Student: The target is a DUF937 domain-containing protein from Hyphomicrobiales, possibly just one domain: MGILDGLLGNVLSALKGQGSSPEALGETLNKALANTQFGSLDGVLSQLQSSGLGTQVASWLGQGDNLPISADELRSALGNEQLQKLGTQLGIPMDQVGELLAKVLPPTVDKLSPDGMLKPPIGPTPG

The starting binder is a nanobody, numbered sequentially along its chain: QVQLQESGGGLVQAGGSLRLSCAASGSPAIILDMDWDRQAPGKQRELVATINNGGSTDYADSVKGRFTISRDNAKNTVYLQMNSLKPEDTAVYYCNAGVHRLYSGNYNYWGQGTQVTVSS

Computed backbone of the complex, before any changes:
Amino acid sequence: MGILDGLLGNVLSALKGQGSSPEALGETLNKALANTQFGSLDGVLSQLQSSGLGTQVASWLGQGDNLPISADELRSALGNEQLQKLGTQLGIPMDQVGELLAKVLPPTVDKLSPDGMLKPPIGPTPG
Amino acid sequence: QVQLQESGGGLVQAGGSLRLSCAASGSPAIILDMDWDRQAPGKQRELVATINNGGSTDYADSVKGRFTISRDNAKNTVYLQMNSLKPEDTAVYYCNAGVHRLYSGNYNYWGQGTQVTVSS
Repeated sequence: MGILDGLLGNVLSALKGQGSSPEALGETLNKALANTQFGSLDGVLSQLQSSGLGTQVASWLGQGDNLPISADELRSALGNEQLQKLGTQLGIPMDQVGELLAKVLPPTVDKLSPDGMLKPPIGPTPG
Repeated sequence: QVQLQESGGGLVQAGGSLRLSCAASGSPAIILDMDWDRQAPGKQRELVATINNGGSTDYADSVKGRFTISRDNAKNTVYLQMNSLKPEDTAVYYCNAGVHRLYSGNYNYWGQGTQVTVSS
């Protein structure tokens, strides 16, 4: 049993709608994302914000209900080339990558950012 | 690391206008709010305008009705449109961004500043 097989099992379970640990999903996604332009979950979220999906990202970081995101929004924001790279790393077709991310990003981001702050305290003058 | 680069400052006559820009680049991060601050010689730095990630704005009383902050998330850029400029607006204007990273929390980054000089 390889380490990638166990991590892919977590990803495939999430794609099928079965429960998986957000920490395990976050680890799996970060490893796969390392070989994309995004580099990490932070990179994906930054791209979503830049693509007009910042309200959704902000809801996942806040304490209220998570706004949904669609597979089509994810494909449009992230682009086919990078989704294909991610799909290759996860061992699934590109069009299933968007469906996977739509299911797992909101709860995974919510869990991985426990502060829930949408507006951090503004620091004093530059040092 | 996030880098902030201001531009658009310069010399302008009273009553004139300038538009400042601040572009964010570097390591990916979620940008929460972006601010403009200013510091005149011999004075403390003051907050001029702020805009959050949802587009909500606030202004110092001294600039309300004259300055407008706006934000283009696609370019990771914030703007300050400064109209009806007065000599007391003369200052170095600084851009600030509050950012968030998963696992790491929140950080603030500052630009190097751009000089605005308003002649009477």

How does it sit?

Tutor: In CDR1, I30 rests against the target's helical L45, V57 and L61. In CDR3, L102 nestles among target L41, D42, L45 and S113, while Y103 hydrogen-bonds to target N30 and leans on L112. All structures and binding outcomes here are computed, with no experiment behind them.

Student: Does the variant with L32R, N53K and Y103F, one in each CDR, improve binding?

Tutor: No, a regression is predicted, and no reliable pose emerges. L32 had lain against target L118 and P120, N53 had grazed Q49, and Y103 had bonded to N30. Adding charges or removing the hydroxyl could be responsible.

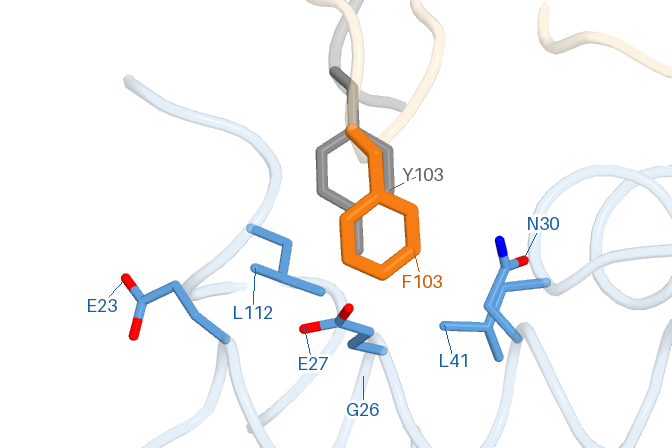
Y103F near target N30 and L112, with the old side chain gray, the new one orange and target residues blue. In every panel, a dashed line is a polar contact in that particular model; only those that persist from model to model count as bonds in the text.

Student: Is binding preserved, improved or reduced following I31R in CDR1 and R101F in CDR3?

Tutor: Improved, in the prediction. R31 keeps the backbone hydrogen bond to target Q49 and adds bonds to S46 and S50, while F101 only brushes D42, which R101 lay against. Arginine's reach toward those serines may help, but the replacements came together. This becomes the parent sequence.

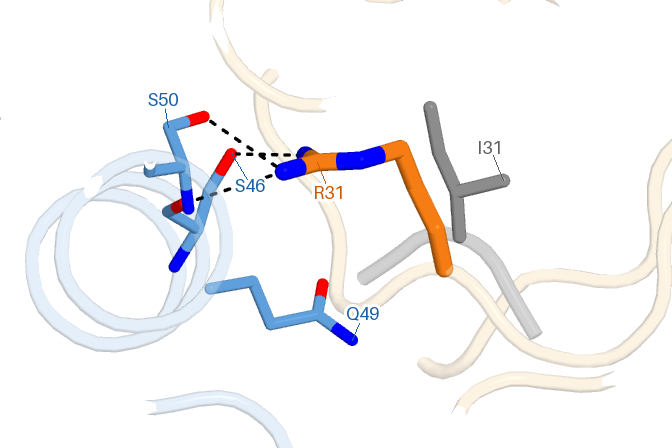
I31R beside target S46, Q49 and S50.

Student: Gain, loss or no change from I30F?

Tutor: A large predicted loss. Isoleucine sat against target L45, V57 and L61, whereas phenylalanine yields no dependable pose. The ring may not fit in this parent's arrangement.

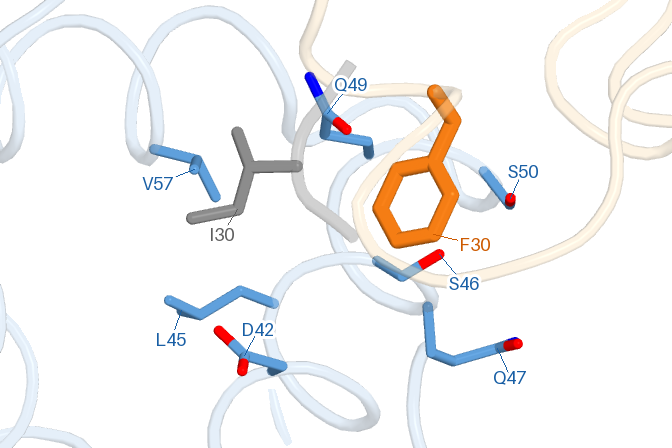
I30F overlaid on the parent's pose, near target L45 and V57.

Student: Do P28L, I30F and N106S together weaken the hold?

Tutor: Yes, the modelled hold is greatly reduced, with no settled pose. P28 in CDR1 had touched target G43, and N106 in CDR3 had bonded to the backbone of target G116 and L118. I30F alone already does comparable harm, so this says little about the others.

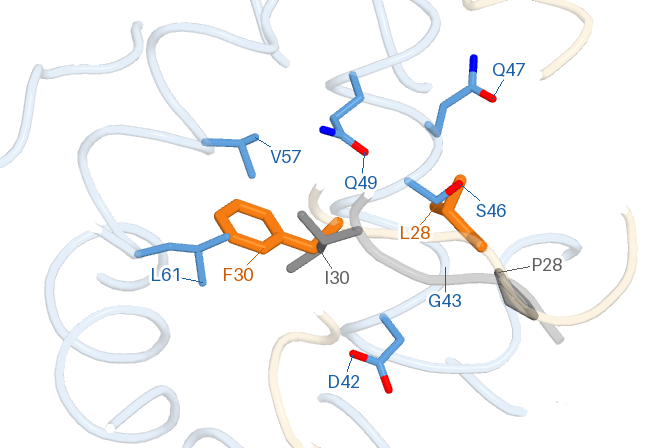
I30F and P28L overlaid on the parent's pose, near target G43, V57 and L61.

Student: Is Y103N an improvement?

Tutor: No, it is a severe predicted regression, leaving the pose uncertain. Asparagine can hydrogen-bond, but probably lacks the reach and ring surface that let tyrosine engage both target N30 and L112.

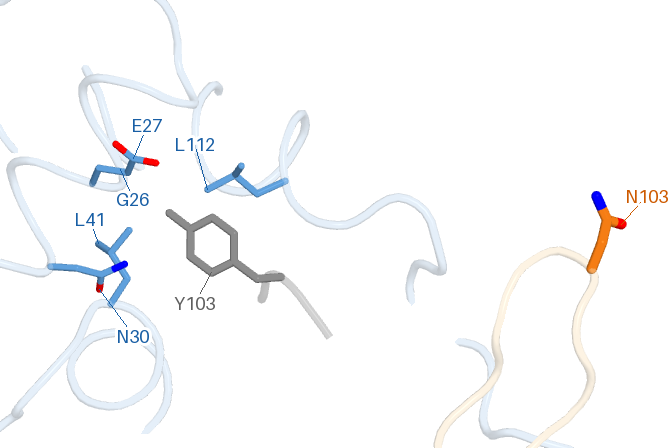
Y103N overlaid on the parent's pose, near target N30 and L112.

Student: Is binding preserved, improved or reduced with L32M and F101Y?

Tutor: Sharply reduced, by prediction, with no trustworthy pose. L32 had met target M117, and F101 had skimmed D42. Both replacements are conservative, and the contacts don't explain the drop.

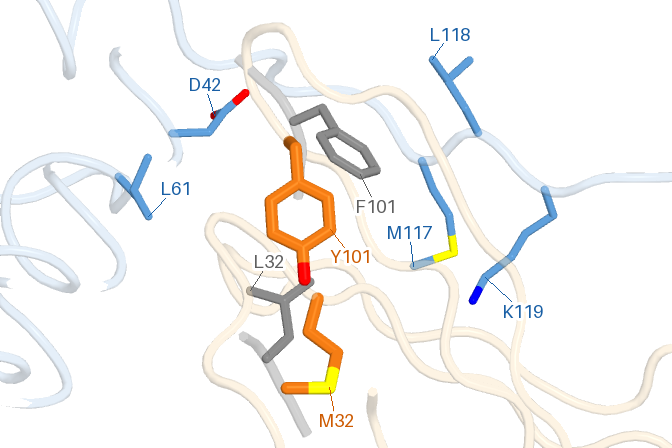
F101Y and L32M with target D42, M117 and L118.

Student: Gain, loss or no change from D33F in CDR1 and G105S in CDR3?

Tutor: A large computed loss, without a convincing pose. D33 lay against target K119, so phenylalanine removes a favorable opposite charge. G105 had no lasting contact, though its flexibility might matter. Either could be the cause.

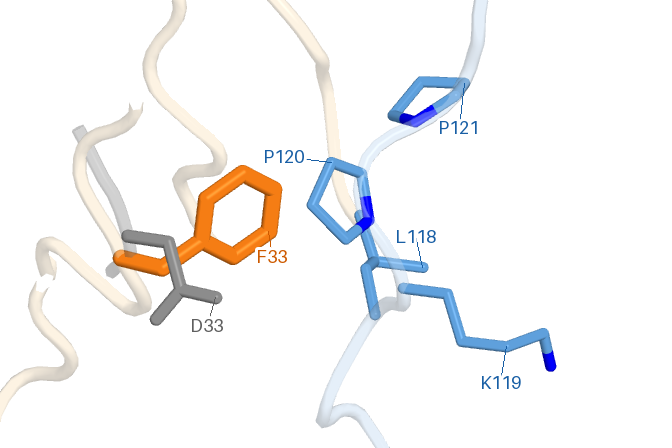
D33F near target L118, K119 and P120.

Student: Do P28F, R31I and F101R loosen the hold?

Tutor: No, the predicted hold becomes firmer, and this is the new parent sequence. I31 gives up the serine bonds but keeps its backbone bond to target Q49, and R101 just grazes D42. F28 brushes target D42 and S46 where proline touched G43, while neighboring A29 gains contacts with D42, L45 and S46. With two reversions, only P28F differs from the start, so removing proline may let CDR1 settle better.

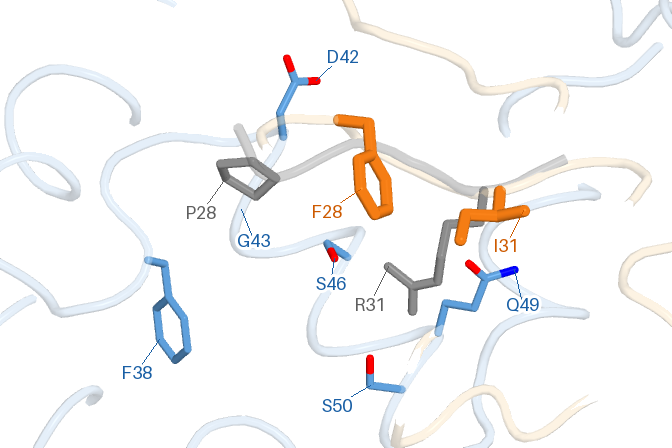
R31I and P28F beside target D42, S46, Q49 and S50.

Student: Does D33W with N96M, at the base of CDR3, improve binding?

Tutor: No, it is a predicted regression. W33 spreads over target L118, K119 and P120, where aspartate only skimmed K119, and M96 newly grazes that lysine. However, binder I30 loses target A58. Covering more of this loop need not help.

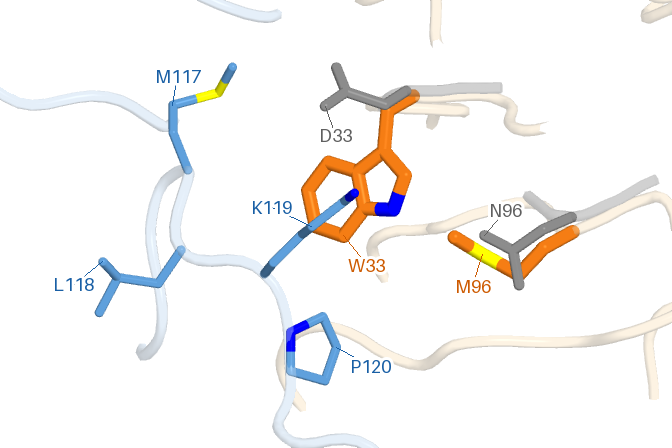
D33W and N96M near target L118, K119 and P120.

Student: Is binding preserved, improved or reduced following I30F and L32M?

Tutor: Greatly improved, as modelled, and both enter the parent sequence. F30 keeps isoleucine's contacts with target Q49, V57, A58 and L61 and adds G54 and M117. M32 rests on M117, which leucine merely grazed, and binder N53 gains a bond to the backbone of target G54. The ring plausibly covers this largely nonpolar patch better, though the credit cannot be divided. Both replacements fared badly in the parent with P28, R31 and F101, so context apparently matters.

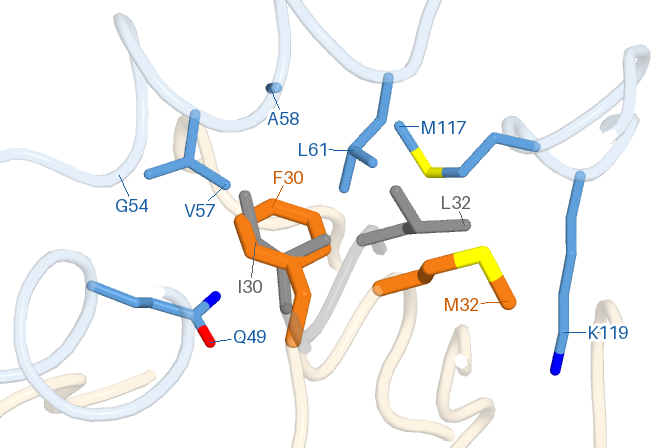
I30F and L32M with target G54, V57, L61 and M117.

Student: Gain, loss or no change from N53T and L102W?

Tutor: A heavy predicted loss, with no reliable pose. N53 had bonded to target Q49 and G54, and L102 sat among L41, D42, L45, L112 and S113. Threonine may fall short, or tryptophan may crowd the pocket.

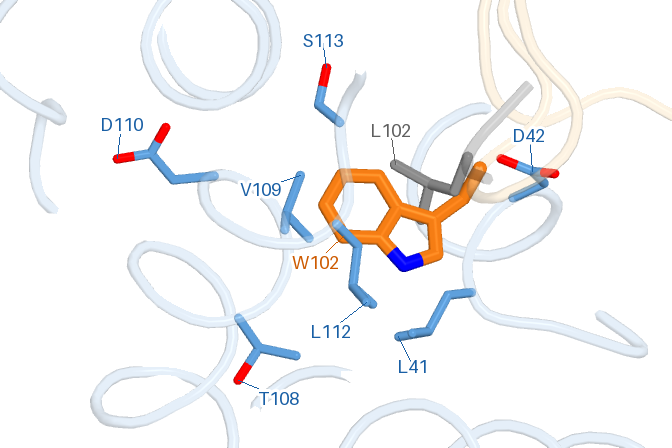
L102W overlaid on the parent's pose, near target L41, D42 and L112.

Student: Does Y103F alone reduce the hold?

Tutor: Yes, the expected hold is weaker. The ring still meets target L112 and now touches G26, but the hydrogen bonds to N30 and the L112 backbone disappear. This suggests the hydroxyl helps position the loop.

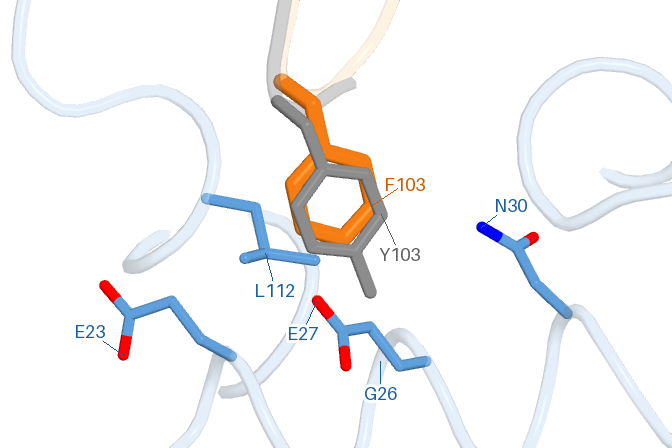
Y103F beside target G26, N30 and L112.

Student: Is L102Q an improvement?

Tutor: No, a steep regression is predicted, and the pose becomes uncertain. Leucine sat against target L41, L45 and L112, whose oily side chains likely offer a polar amide little.

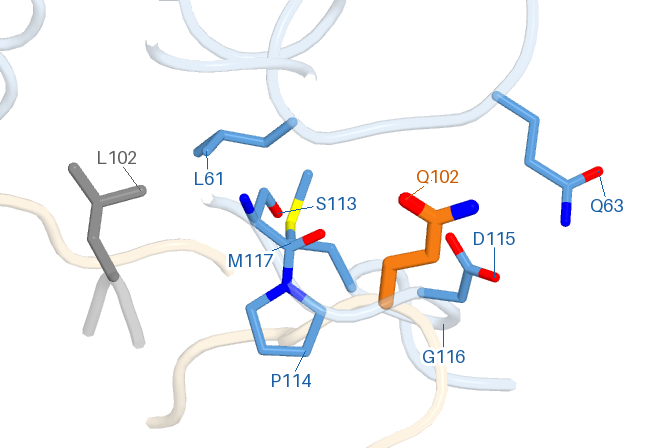
L102Q overlaid on the parent's pose, with target L61, S113 and P114.

Student: Is binding preserved, improved or reduced with Y59I in CDR2 and L102D?

Tutor: Greatly reduced in the prediction, again without a dependable pose. Y59 had no persistent contact. Aspartate would put a negative charge among the target's leucines and beside D42, making it the likelier cause, though it isn't isolated.

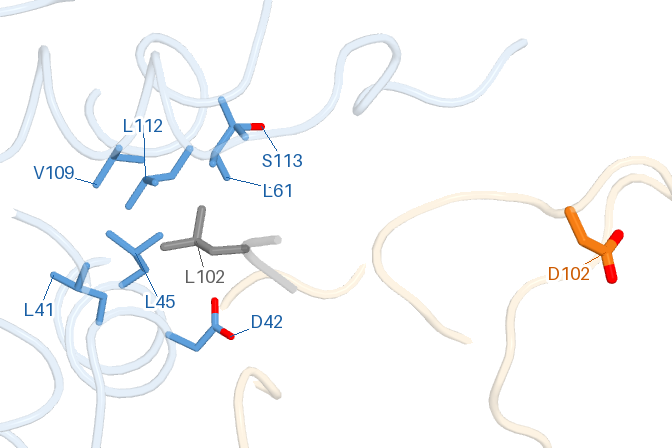
L102D overlaid on the parent's pose, near target L41, D42 and L45.

Student: Gain, loss or no change from R101N, Y103N and S104G, all in CDR3?

Tutor: A large modelled loss. N101 grazes target D42 and P114 as arginine did, and G104 gives up a faint touch on P114. N103 loses target N30 and L112, only brushing D42. That fits the earlier result for Y103N alone.

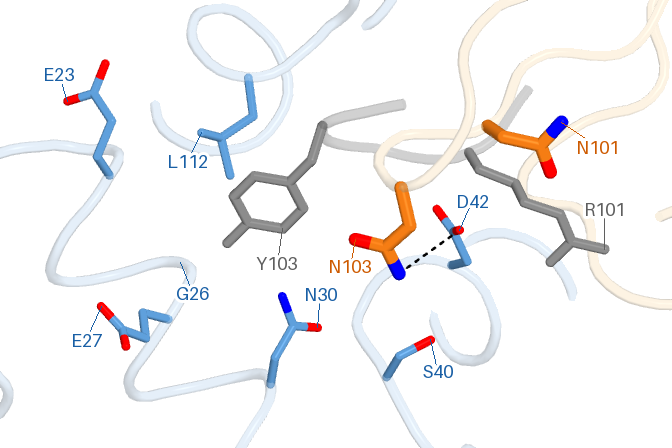
Y103N and R101N near target N30, D42 and L112.

Student: Does F28L weaken the hold?

Tutor: No, the computed hold is firmer, so it is kept. Either side chain only skims target D42, G43 and S46. Elsewhere, framework N73 regains a backbone bond to target S50, and binder D35 loses a salt bridge to K119. These contacts don't clearly explain the gain.

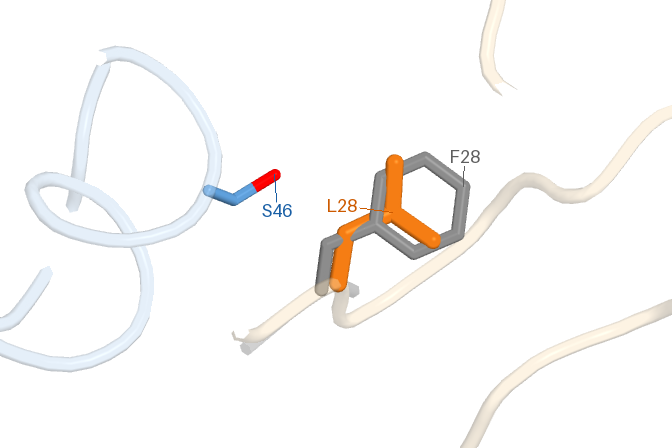
F28L beside target S46.

Student: Which design is best overall?

Tutor: The one carrying P28L, I30F and L32M, predicted to bind far better than the start, with a confidently modelled interface: QVQLQESGGGLVQAGGSLRLSCAASGSLAFIMDMDWDRQAPGKQRELVATINNGGSTDYADSVKGRFTISRDNAKNTVYLQMNSLKPEDTAVYYCNAGVHRLYSGNYNYWGQGTQVTVSS

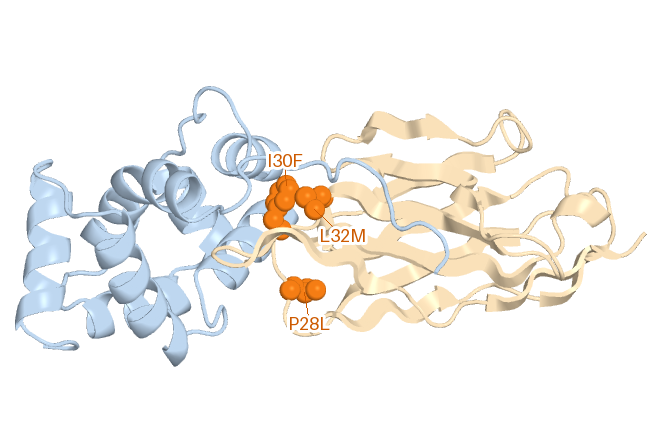
The final complex, with the target pale blue, the binder pale orange and side chains that differ from the start as orange spheres.

Student: What does this target want from a binder?

Tutor: The predictions favor leucine at binder position 102, among target L41, L45 and L112, and tyrosine at 103, with its ring on L112 and its hydroxyl toward N30. They favor phenylalanine at 30 over target V57, A58 and L61, provided the surroundings suit it: here L28, I31, M32 and R101. Supporting hydrogen bonds run from binder N53 to target Q49 and G54, from the I31 backbone to Q49, and from H100 to S113.

They argue against polar or charged residues at 102, and against losing the ring or hydroxyl at 103. Tryptophan at 102 and aromatics at 33 also look unpromising, though these appear only alongside other replacements.